Target, the Rieske iron-sulfur subunit of cytochrome bc1 from Streptomycetaceae: MLAKASDIPEGGGKVFGDQGVVVTQPTKGEFKAFSSQCTHQGCAVSRIADGVIVCPCHNSEFSAADGSVRKGPAAQPLPAKNISVTNGEIRLV

Starting design, a 91-residue minibinder: SHRYRMYRMELMMVQMMIKMVQGMMHFLEDMADALENGGNANDPRTRRMIRMLKMMIRMLQRMLELLARMMQYLEDEIRRERRRMRRHNHQ

In silico complex, binder last:
């Protein structure tokens, strides 16, 4: 089990650094997952605010919905990760 | 509440630390870039200095990752405390 669904803020997300994953809930009940490794220089992304995932090293921003770059210096999206959500539990698949 | 104000103060301190570490890292990055683009870039002494700067940059990146996780924790605690205070005020 990666996380409980209740641990993921609605309209936000949470970073699971030990697993290299960030999980977002861009709309209520819909969960997305991405690599937490920033595509610029490999720093772990840190927080999710206002629909973006932010890397602390150079402030690159990625969409919480699809991982696309919203603000550089990163130039490539965060790779998507496959997850399942059953019985309120989120798992990497 | 007392806990709410404590968490907010800690969050502001962590945010300030992040900005300071980012500034130090960017300064070291500029130094490493200047040495790499300079006329002595292939000199062994210059190469050693560039490697040392890059190791220092990586250490600062690890520190930023830690500070950012602390920031996430504090933001979560502030949200929980705000919810607790709202429920108390409605009773």
């Amino acid at each position: 089990m990666l996380a409980k669904a209740s641990d993921i803020p609605e309209g936000g997300g949470k970073v699971f650094g030990d697993q290299g994953v960030v999980v977002t809930q861009p709309t209520k009940g819909e969960f997305k997952a991405f690599s937490s490794q920033c595509t610029h220089q490999g720093c772990a992304v840190s927080r999710i605010a206002d629909g973006v995932i932010v890397c602390p090293c150079h402030n690159s921003e990625f969409s919480a919905a699809d991982g696309s770059v919203r603000k550089g210096p990163a130039a490539q999206p965060l790779p998507a990760k496959n997850i399942s959500v059953t019985n309120g539990e989120i798992r990497l698949v | 509440s007392h806990r709410y104000r404590m968490y907010r103060m800690e969050l502001m301190m962590v945010q300030m630390m992040i900005k300071m570490v980012q500034g130090m890292m960017h300064f070291l990055e500029d130094m490493a870039d200047a040495l790499e683009n300079g006329g002595n870039a292939n000199d062994p002494r210059t190469r050693r200095m560039i490697r040392m700067l890059k190791m220092m940059i990586r250490m600062l990146q690890r520190m930023l990752e830690l500070l950012a996780r602390m920031m996430q924790y504090l933001e979560d605690e502030i949200r929980r405390e705000r919810r607790r205070m709202r429920r108390h005020n409605h009773q």

The site on the target consists mainly of the loop stretches Gln41 to Ala44 and Pro56 to His58, with the strand residues Ser46 to Ile48 and Asn59 alongside. It combines small nonpolar surfaces, exposed backbone groups and a positive charge at Arg47. All structures here are computed, and the effect of each mutation is inferred from a predicted interface rather than measured.

The binder meets this site with two helices. From helix 1, Gln22, Met25, His26 and Glu29 address the target's Pro56 to Asn59 stretch. On helix 2, Gln61, Leu64, Glu65 and Ala68 lie across the loops, while Met71 and Glu75 reach the target's Arg47.

## Candidate 1: positions 15, 26 and 75

Together, p.Gln15Glu, p.His26Ser and p.Glu75Asp are expected to help, and this candidate becomes the running best. The binder's Asp75 keeps the salt bridge that glutamate made to the target's Arg47, using a shorter side chain. Ser26 gives up histidine's hydrogen bond to the backbone of the target's Cys57, and position 15 has no consistent partner before or after.

The contacts do not explain the gain, and no single mutation can take the credit. They do suggest that the His26 hydrogen bond is dispensable.

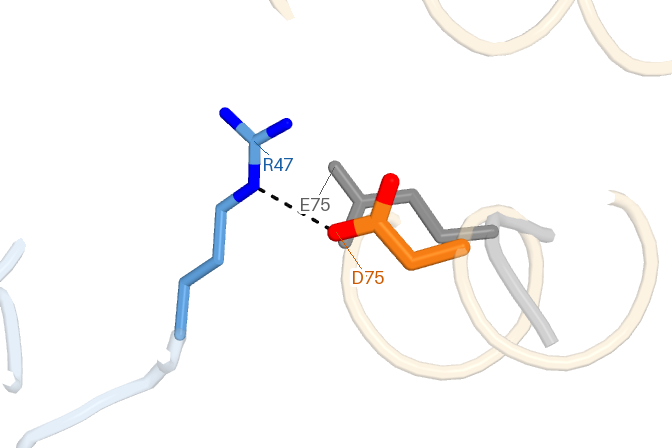
The mutation p.Glu75Asp beside the target's Arg47, with the old side chain in gray, the new one in orange and target residues in blue. In every panel, a dashed line is a polar contact in that particular model; the discussion ignores those that don't recur across predictions.

## Candidate 2: position 25

The mutation p.Met25Lys is expected to hurt badly, so it is dropped. The binder's Met25 rests against the target's Cys57 and His58; with lysine there, the binder cannot be placed reliably. Both side chains are long and flexible, but lysine ends in a charge that needs water or a partner. Burying that charge against the loop is the likely problem.

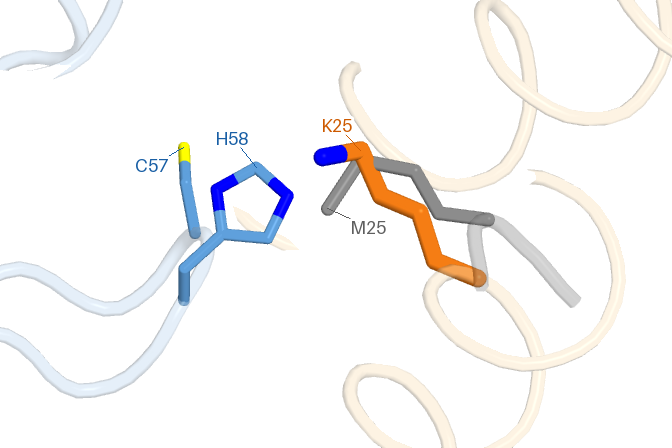
The mutation p.Met25Lys with the target's Cys57 and His58.

## Candidate 3: position 18

With p.Ile18His, the change is expected to help, and the running best takes it on. The binder's Ile18 had no lasting contact with the target. His18 lies against the target's Pro56 and hydrogen-bonds to its backbone. Histidine plausibly suits this spot because it offers both a flat face for the proline ring and an NH group for the exposed carbonyl.

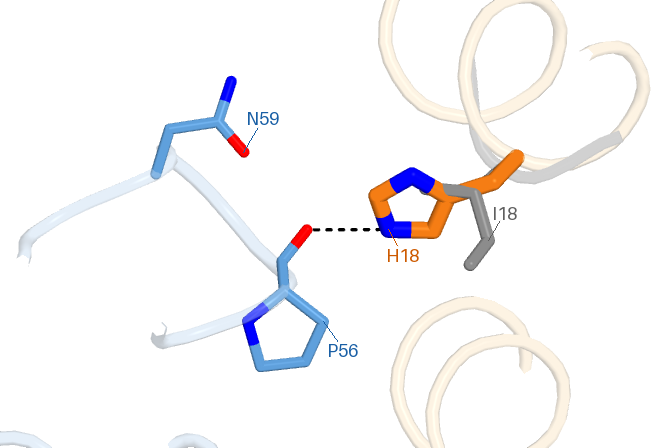
The mutation p.Ile18His with the target's Pro56 and Asn59.

## Candidate 4: position 64

Shortening a side chain by p.Leu64Val is expected to hurt, and leucine stays. Valine still touches the target's Pro56 and Cys57, but there are losses further along helix 2: Glu65 no longer rests on the target's Ala44, nor Met71 on its Arg47. Leucine's extra reach may set how the whole helix sits. A mutation can keep its own partners and still disturb those of other residues.

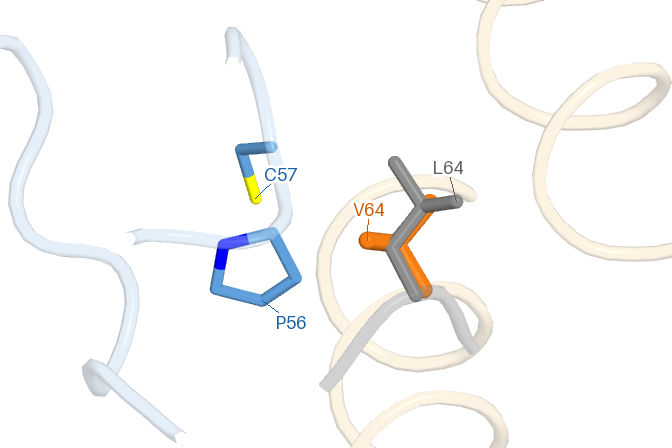
The mutation p.Leu64Val with the target's Pro56 and Cys57.

## Candidate 5: position 22

Here p.Gln22Arg is expected to hurt a great deal and is not kept. The binder's Gln22 hydrogen-bonds to the target's Asn59 and to the backbone of Pro56. Arginine holds on to Asn59 and leans against Cys57, but loses the backbone bond. This spot probably favors a neutral amide of glutamine's length, able to donate and accept hydrogen bonds, over a longer, charged donor.

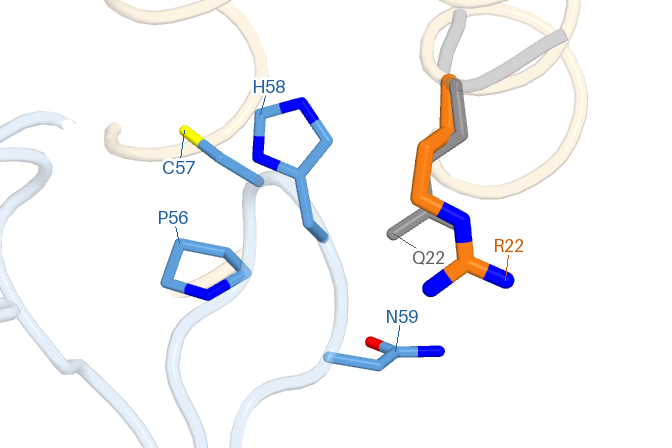
The mutation p.Gln22Arg with the target's Pro56, Cys57, His58 and Asn59.

## Candidate 6: positions 22, 68 and 75

The combination of p.Gln22Asp, p.Ala68Ser and p.Asp75Trp is expected to hurt severely and is discarded. No dependable bound arrangement emerges, so only the old contacts can guide us. Aspartate at 22 cannot donate glutamine's hydrogen bond to the target's Pro56 backbone. Serine adds a hydroxyl where Ala68 touched that proline, and tryptophan removes the charge that paired with the target's Arg47. Any of these could be responsible.

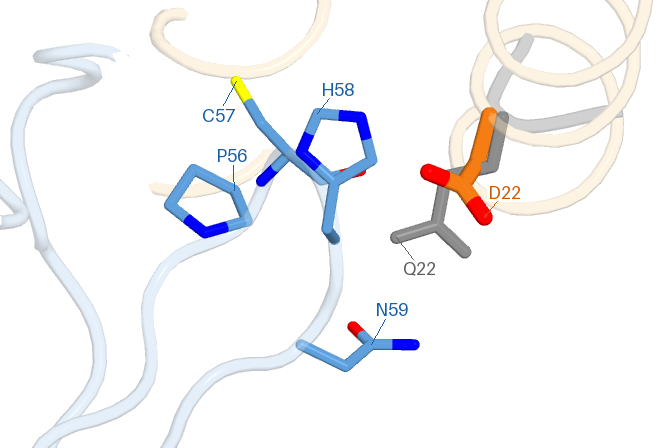
The mutation p.Gln22Asp, laid onto the earlier design's pose, with the target's Pro56, Cys57, His58 and Asn59.

## Candidate 7: positions 69, 71 and 75

Made together, p.Arg69Gln, p.Met71Trp and p.Asp75Gln are expected to hurt considerably, and the running best stands. Tryptophan lies against the target's Arg47 as methionine did, but neutral Gln75 loses the salt bridge. So does the binder's Glu15, which in the running best has come to pair with Arg47 too. The binder's faint touch on Ser46 from position 69 disappears, as does its contact with Pro9 from Arg79.

Lost charge pairing around Arg47 is a reasonable explanation, though the bulk of tryptophan may contribute.

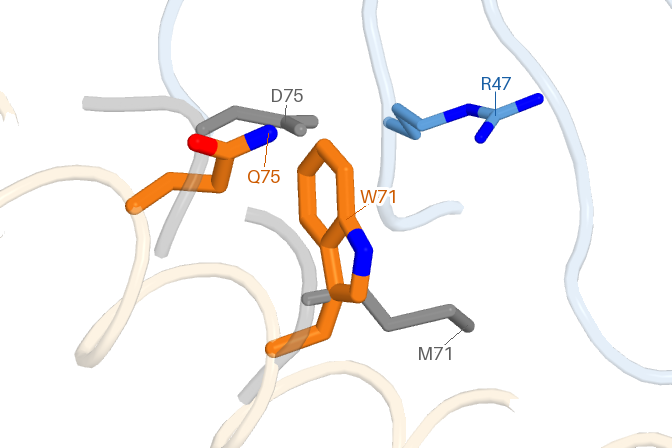
The mutations p.Met71Trp and p.Asp75Gln with the target's Arg47.

## Candidate 8: position 72

On its own, p.Gln72Arg is expected to hurt greatly, so glutamine remains. In the running best, the binder's Gln72 sits against the target's Arg47 and hydrogen-bonds to the backbone of Ile48. The arginine variant finds no convincing position on the target. It would bring a positive charge next to Arg47, and its longer side chain may overshoot the backbone group that glutamine reaches.

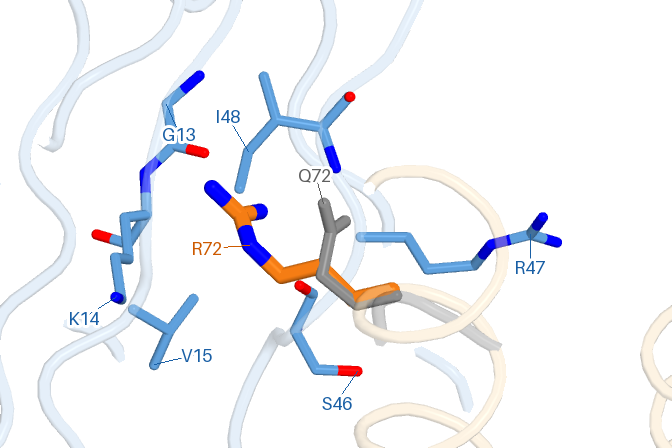
The mutation p.Gln72Arg, laid onto the earlier design's pose, with the target's Gly13, Lys14, Val15, Ser46, Arg47 and Ile48.

## Candidate 9: positions 15, 18 and 64

As a set, p.Glu15Ile, p.His18Phe and p.Leu64Met are expected to hurt badly, and none is retained. The bound placement becomes uncertain. Isoleucine cannot make Glu15's salt bridge to the target's Arg47, and phenylalanine keeps a ring at 18 but cannot hydrogen-bond to the Pro56 backbone. Methionine changes the shape presented to Pro56 and Cys57. The effects cannot be separated, but hydrophobic side chains appear to be poor substitutes for these specific polar contacts.

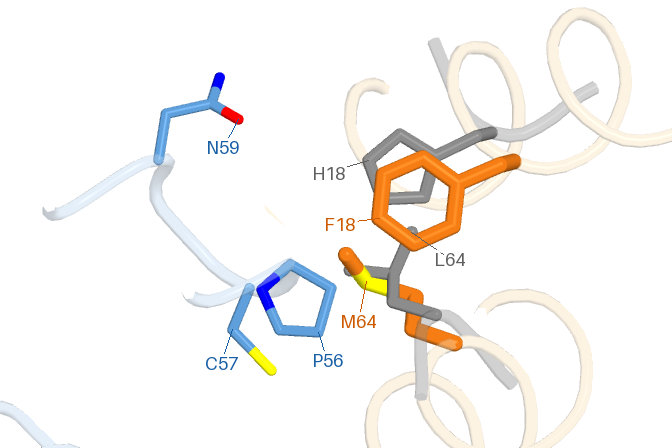
The mutations p.Leu64Met and p.His18Phe with the target's Pro56, Cys57 and Asn59.

## Candidate 10: position 29

Reversing a charge with p.Glu29Lys is expected to hurt sharply, and the running best keeps glutamate. The binder's Glu29 lies against the target's His58 and hydrogen-bonds to it, whereas the lysine variant yields no trustworthy complex. A carboxylate can accept a hydrogen bond from a histidine NH and lysine cannot, which suggests that this spot needs an acceptor.

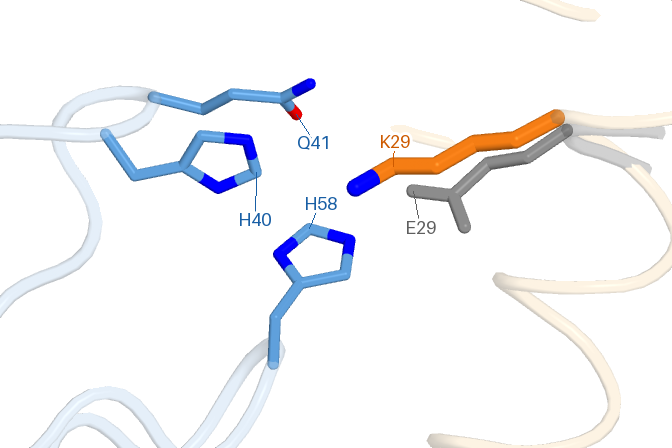
The mutation p.Glu29Lys, laid onto the earlier design's pose, with the target's His40, Gln41 and His58.

## Candidate 11: positions 15, 25 and 71

This candidate combines p.Glu15Met, p.Met25Arg and p.Met71Ala; it is expected to hurt heavily and is set aside. The binder has no well-defined placement. Arginine at 25 puts a positive charge by the target's Cys57 and His58, echoing the lysine of candidate 2. That might be enough, but the other mutations also remove an acid and a nonpolar surface that met the target's Arg47.

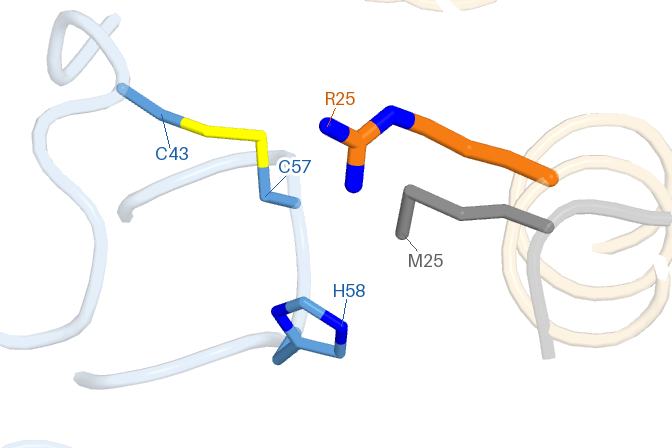
The mutation p.Met25Arg with the target's Cys43, Cys57 and His58.

## Candidate 12: positions 15, 69 and 75

The mutations p.Glu15Met, p.Arg69Tyr and p.Asp75Asn are jointly expected to hurt by a wide margin, leaving the running best unchanged. None of the new side chains holds a contact with the target. The salt bridges to its Arg47 vanish, and the binder's Met71 and Arg79 also come away from Arg47 and Pro9, respectively.

Asparagine is nearly the same shape as aspartate, yet it does not engage Arg47. Together with candidate 7, this points to the importance of negative charge here, although neither candidate tests it alone.

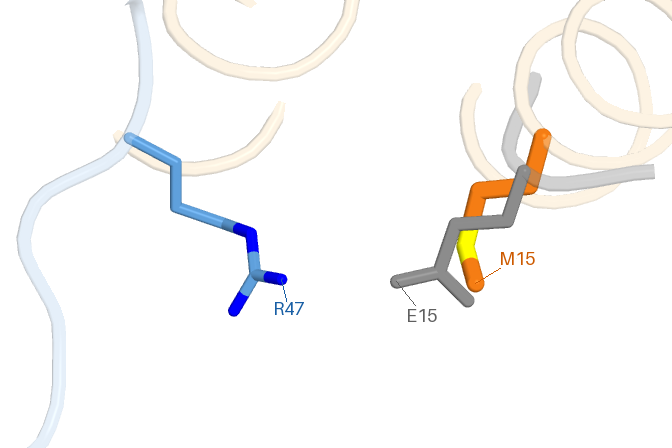
The mutation p.Glu15Met with the target's Arg47.

## Candidate 13: position 68

Removing a methyl group through p.Ala68Gly is expected to help, giving a new running best. The binder's Ala68 rested on the target's Pro56, while glycine only grazes Ser46, Arg47 and Pro56. Meanwhile, the binder's Gln22 gains a hydrogen bond to the Cys57 backbone. Glycine usually costs helix stability, but the space it frees may let the binder settle more snugly around the loop.

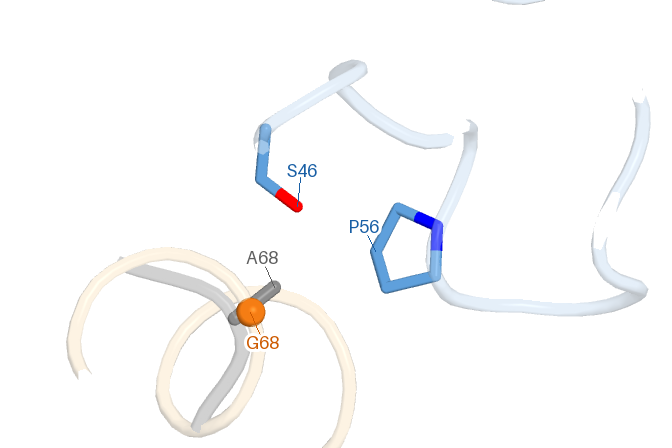
The mutation p.Ala68Gly with the target's Ser46 and Pro56.

## Candidate 14: position 69

The swap p.Arg69Ile is expected to make little difference and is not carried forward. Both side chains merely brush the target's Ser46. Since such different residues fare alike, position 69 seems peripheral, making it a less likely cause of the losses in candidates 7 and 12.

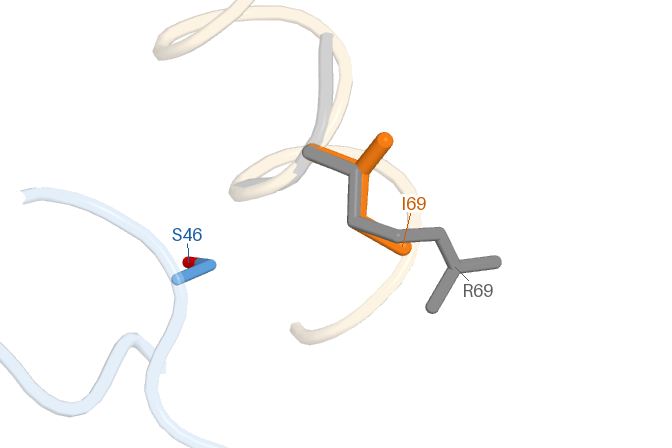
The mutation p.Arg69Ile with the target's Ser46.

## Candidate 15: position 79

No appreciable effect is expected from p.Arg79Glu, and arginine stays. The binder's Arg79 only skims the target's Pro9, and glutamate has no regular partner. Charge reversal seems tolerated at this edge of the interface, unlike at position 29, where the original side chain has a specific hydrogen bond to lose.

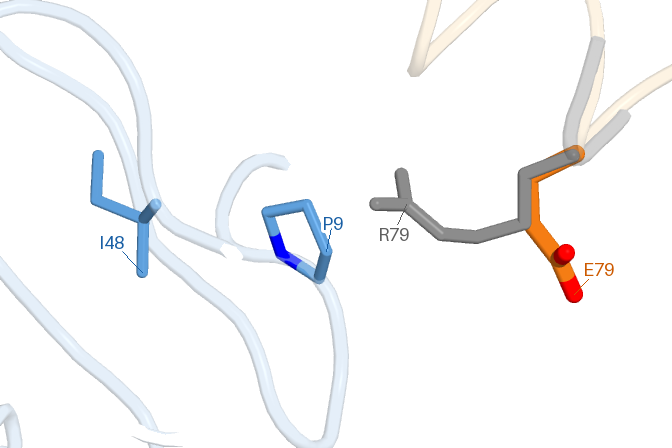
The mutation p.Arg79Glu with the target's Pro9 and Ile48.

## Candidate 16: positions 25, 65 and 69

Combining p.Met25Tyr, p.Glu65Asp and p.Arg69Ala is expected to hurt substantially, so the running best holds. Tyr25 still covers the target's Cys57 and His58, and Ala69 still brushes Ser46. Asp65 keeps the hydrogen bond to the Ala44 backbone but loses glutamate's close fit against Cys43 and Ala44.

Other contacts shift. The binder's Gln61 leaves Cys57 and trades its hydrogen bond to Gln41 for one to that residue's backbone, while Leu64 leaves Pro56. New contacts from the binder's Gln22 to Cys57 and from Gln72 to the Val15 backbone apparently do not compensate. A bulkier residue at 25, a shorter one at 65, or both may unseat the binder.

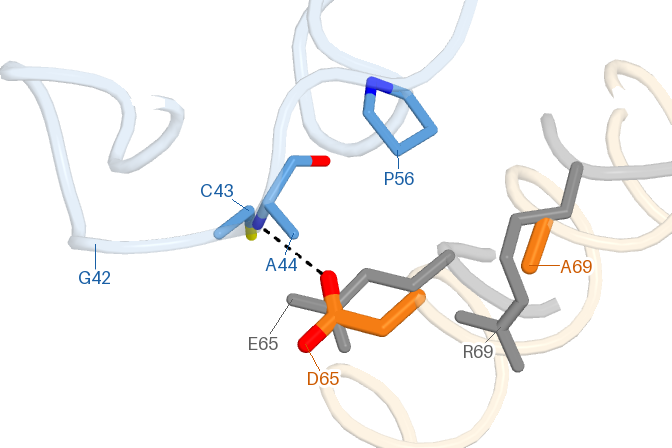
The mutations p.Glu65Asp and p.Arg69Ala with the target's Gly42, Cys43, Ala44 and Pro56.

## The overall best design

Candidate 13 is the overall best, carrying p.Gln15Glu, p.Ile18His, p.His26Ser, p.Ala68Gly and p.Glu75Asp. Its interface is predicted with confidence, and these mutations together are expected to help greatly relative to the start.

Final sequence: SHRYRMYRMELMMVEMMHKMVQGMMSFLEDMADALENGGNANDPRTRRMIRMLKMMIRMLQRMLELLGRMMQYLDDEIRRERRRMRRHNHQ

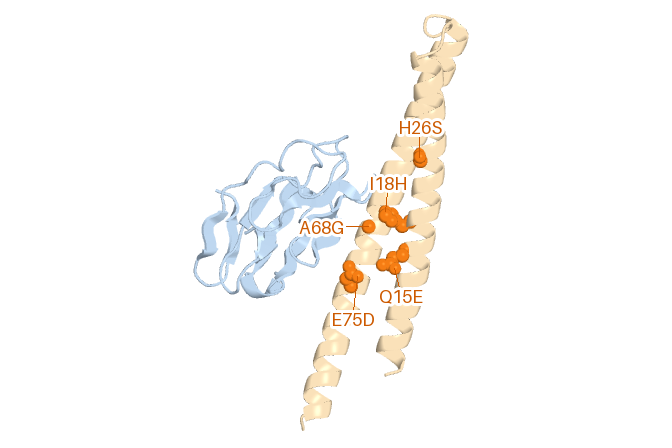
The whole final complex, with the target in pale blue, the binder in pale orange and the side chains that differ from the start as orange spheres.

## What this target wants

Over the target's Pro56, Cys57 and His58, the predictions favor well-fitted nonpolar side chains: methionine at binder position 25 and leucine at 64, with glycine leaving room at 68. Around these they favor precisely placed hydrogen bonds, from His18 and Gln22 to the loop backbone, Gln22 to Asn59, and Glu29 to His58. The binder's Gln61 and Glu65 cover the neighboring Gln41 to Ala44 loop with both polar and close-packed contacts.

At the target's Arg47, the predictions favor acids at binder positions 15 and 75, Met71 alongside, and a neutral Gln72 reaching the Ile48 backbone. Positions 69 and 79 look tolerant. The changes to avoid are positive charges at 22, 25, 29 or 72, shortening Leu64 to valine and, on evidence from combined mutations only, removing the acids that face Arg47.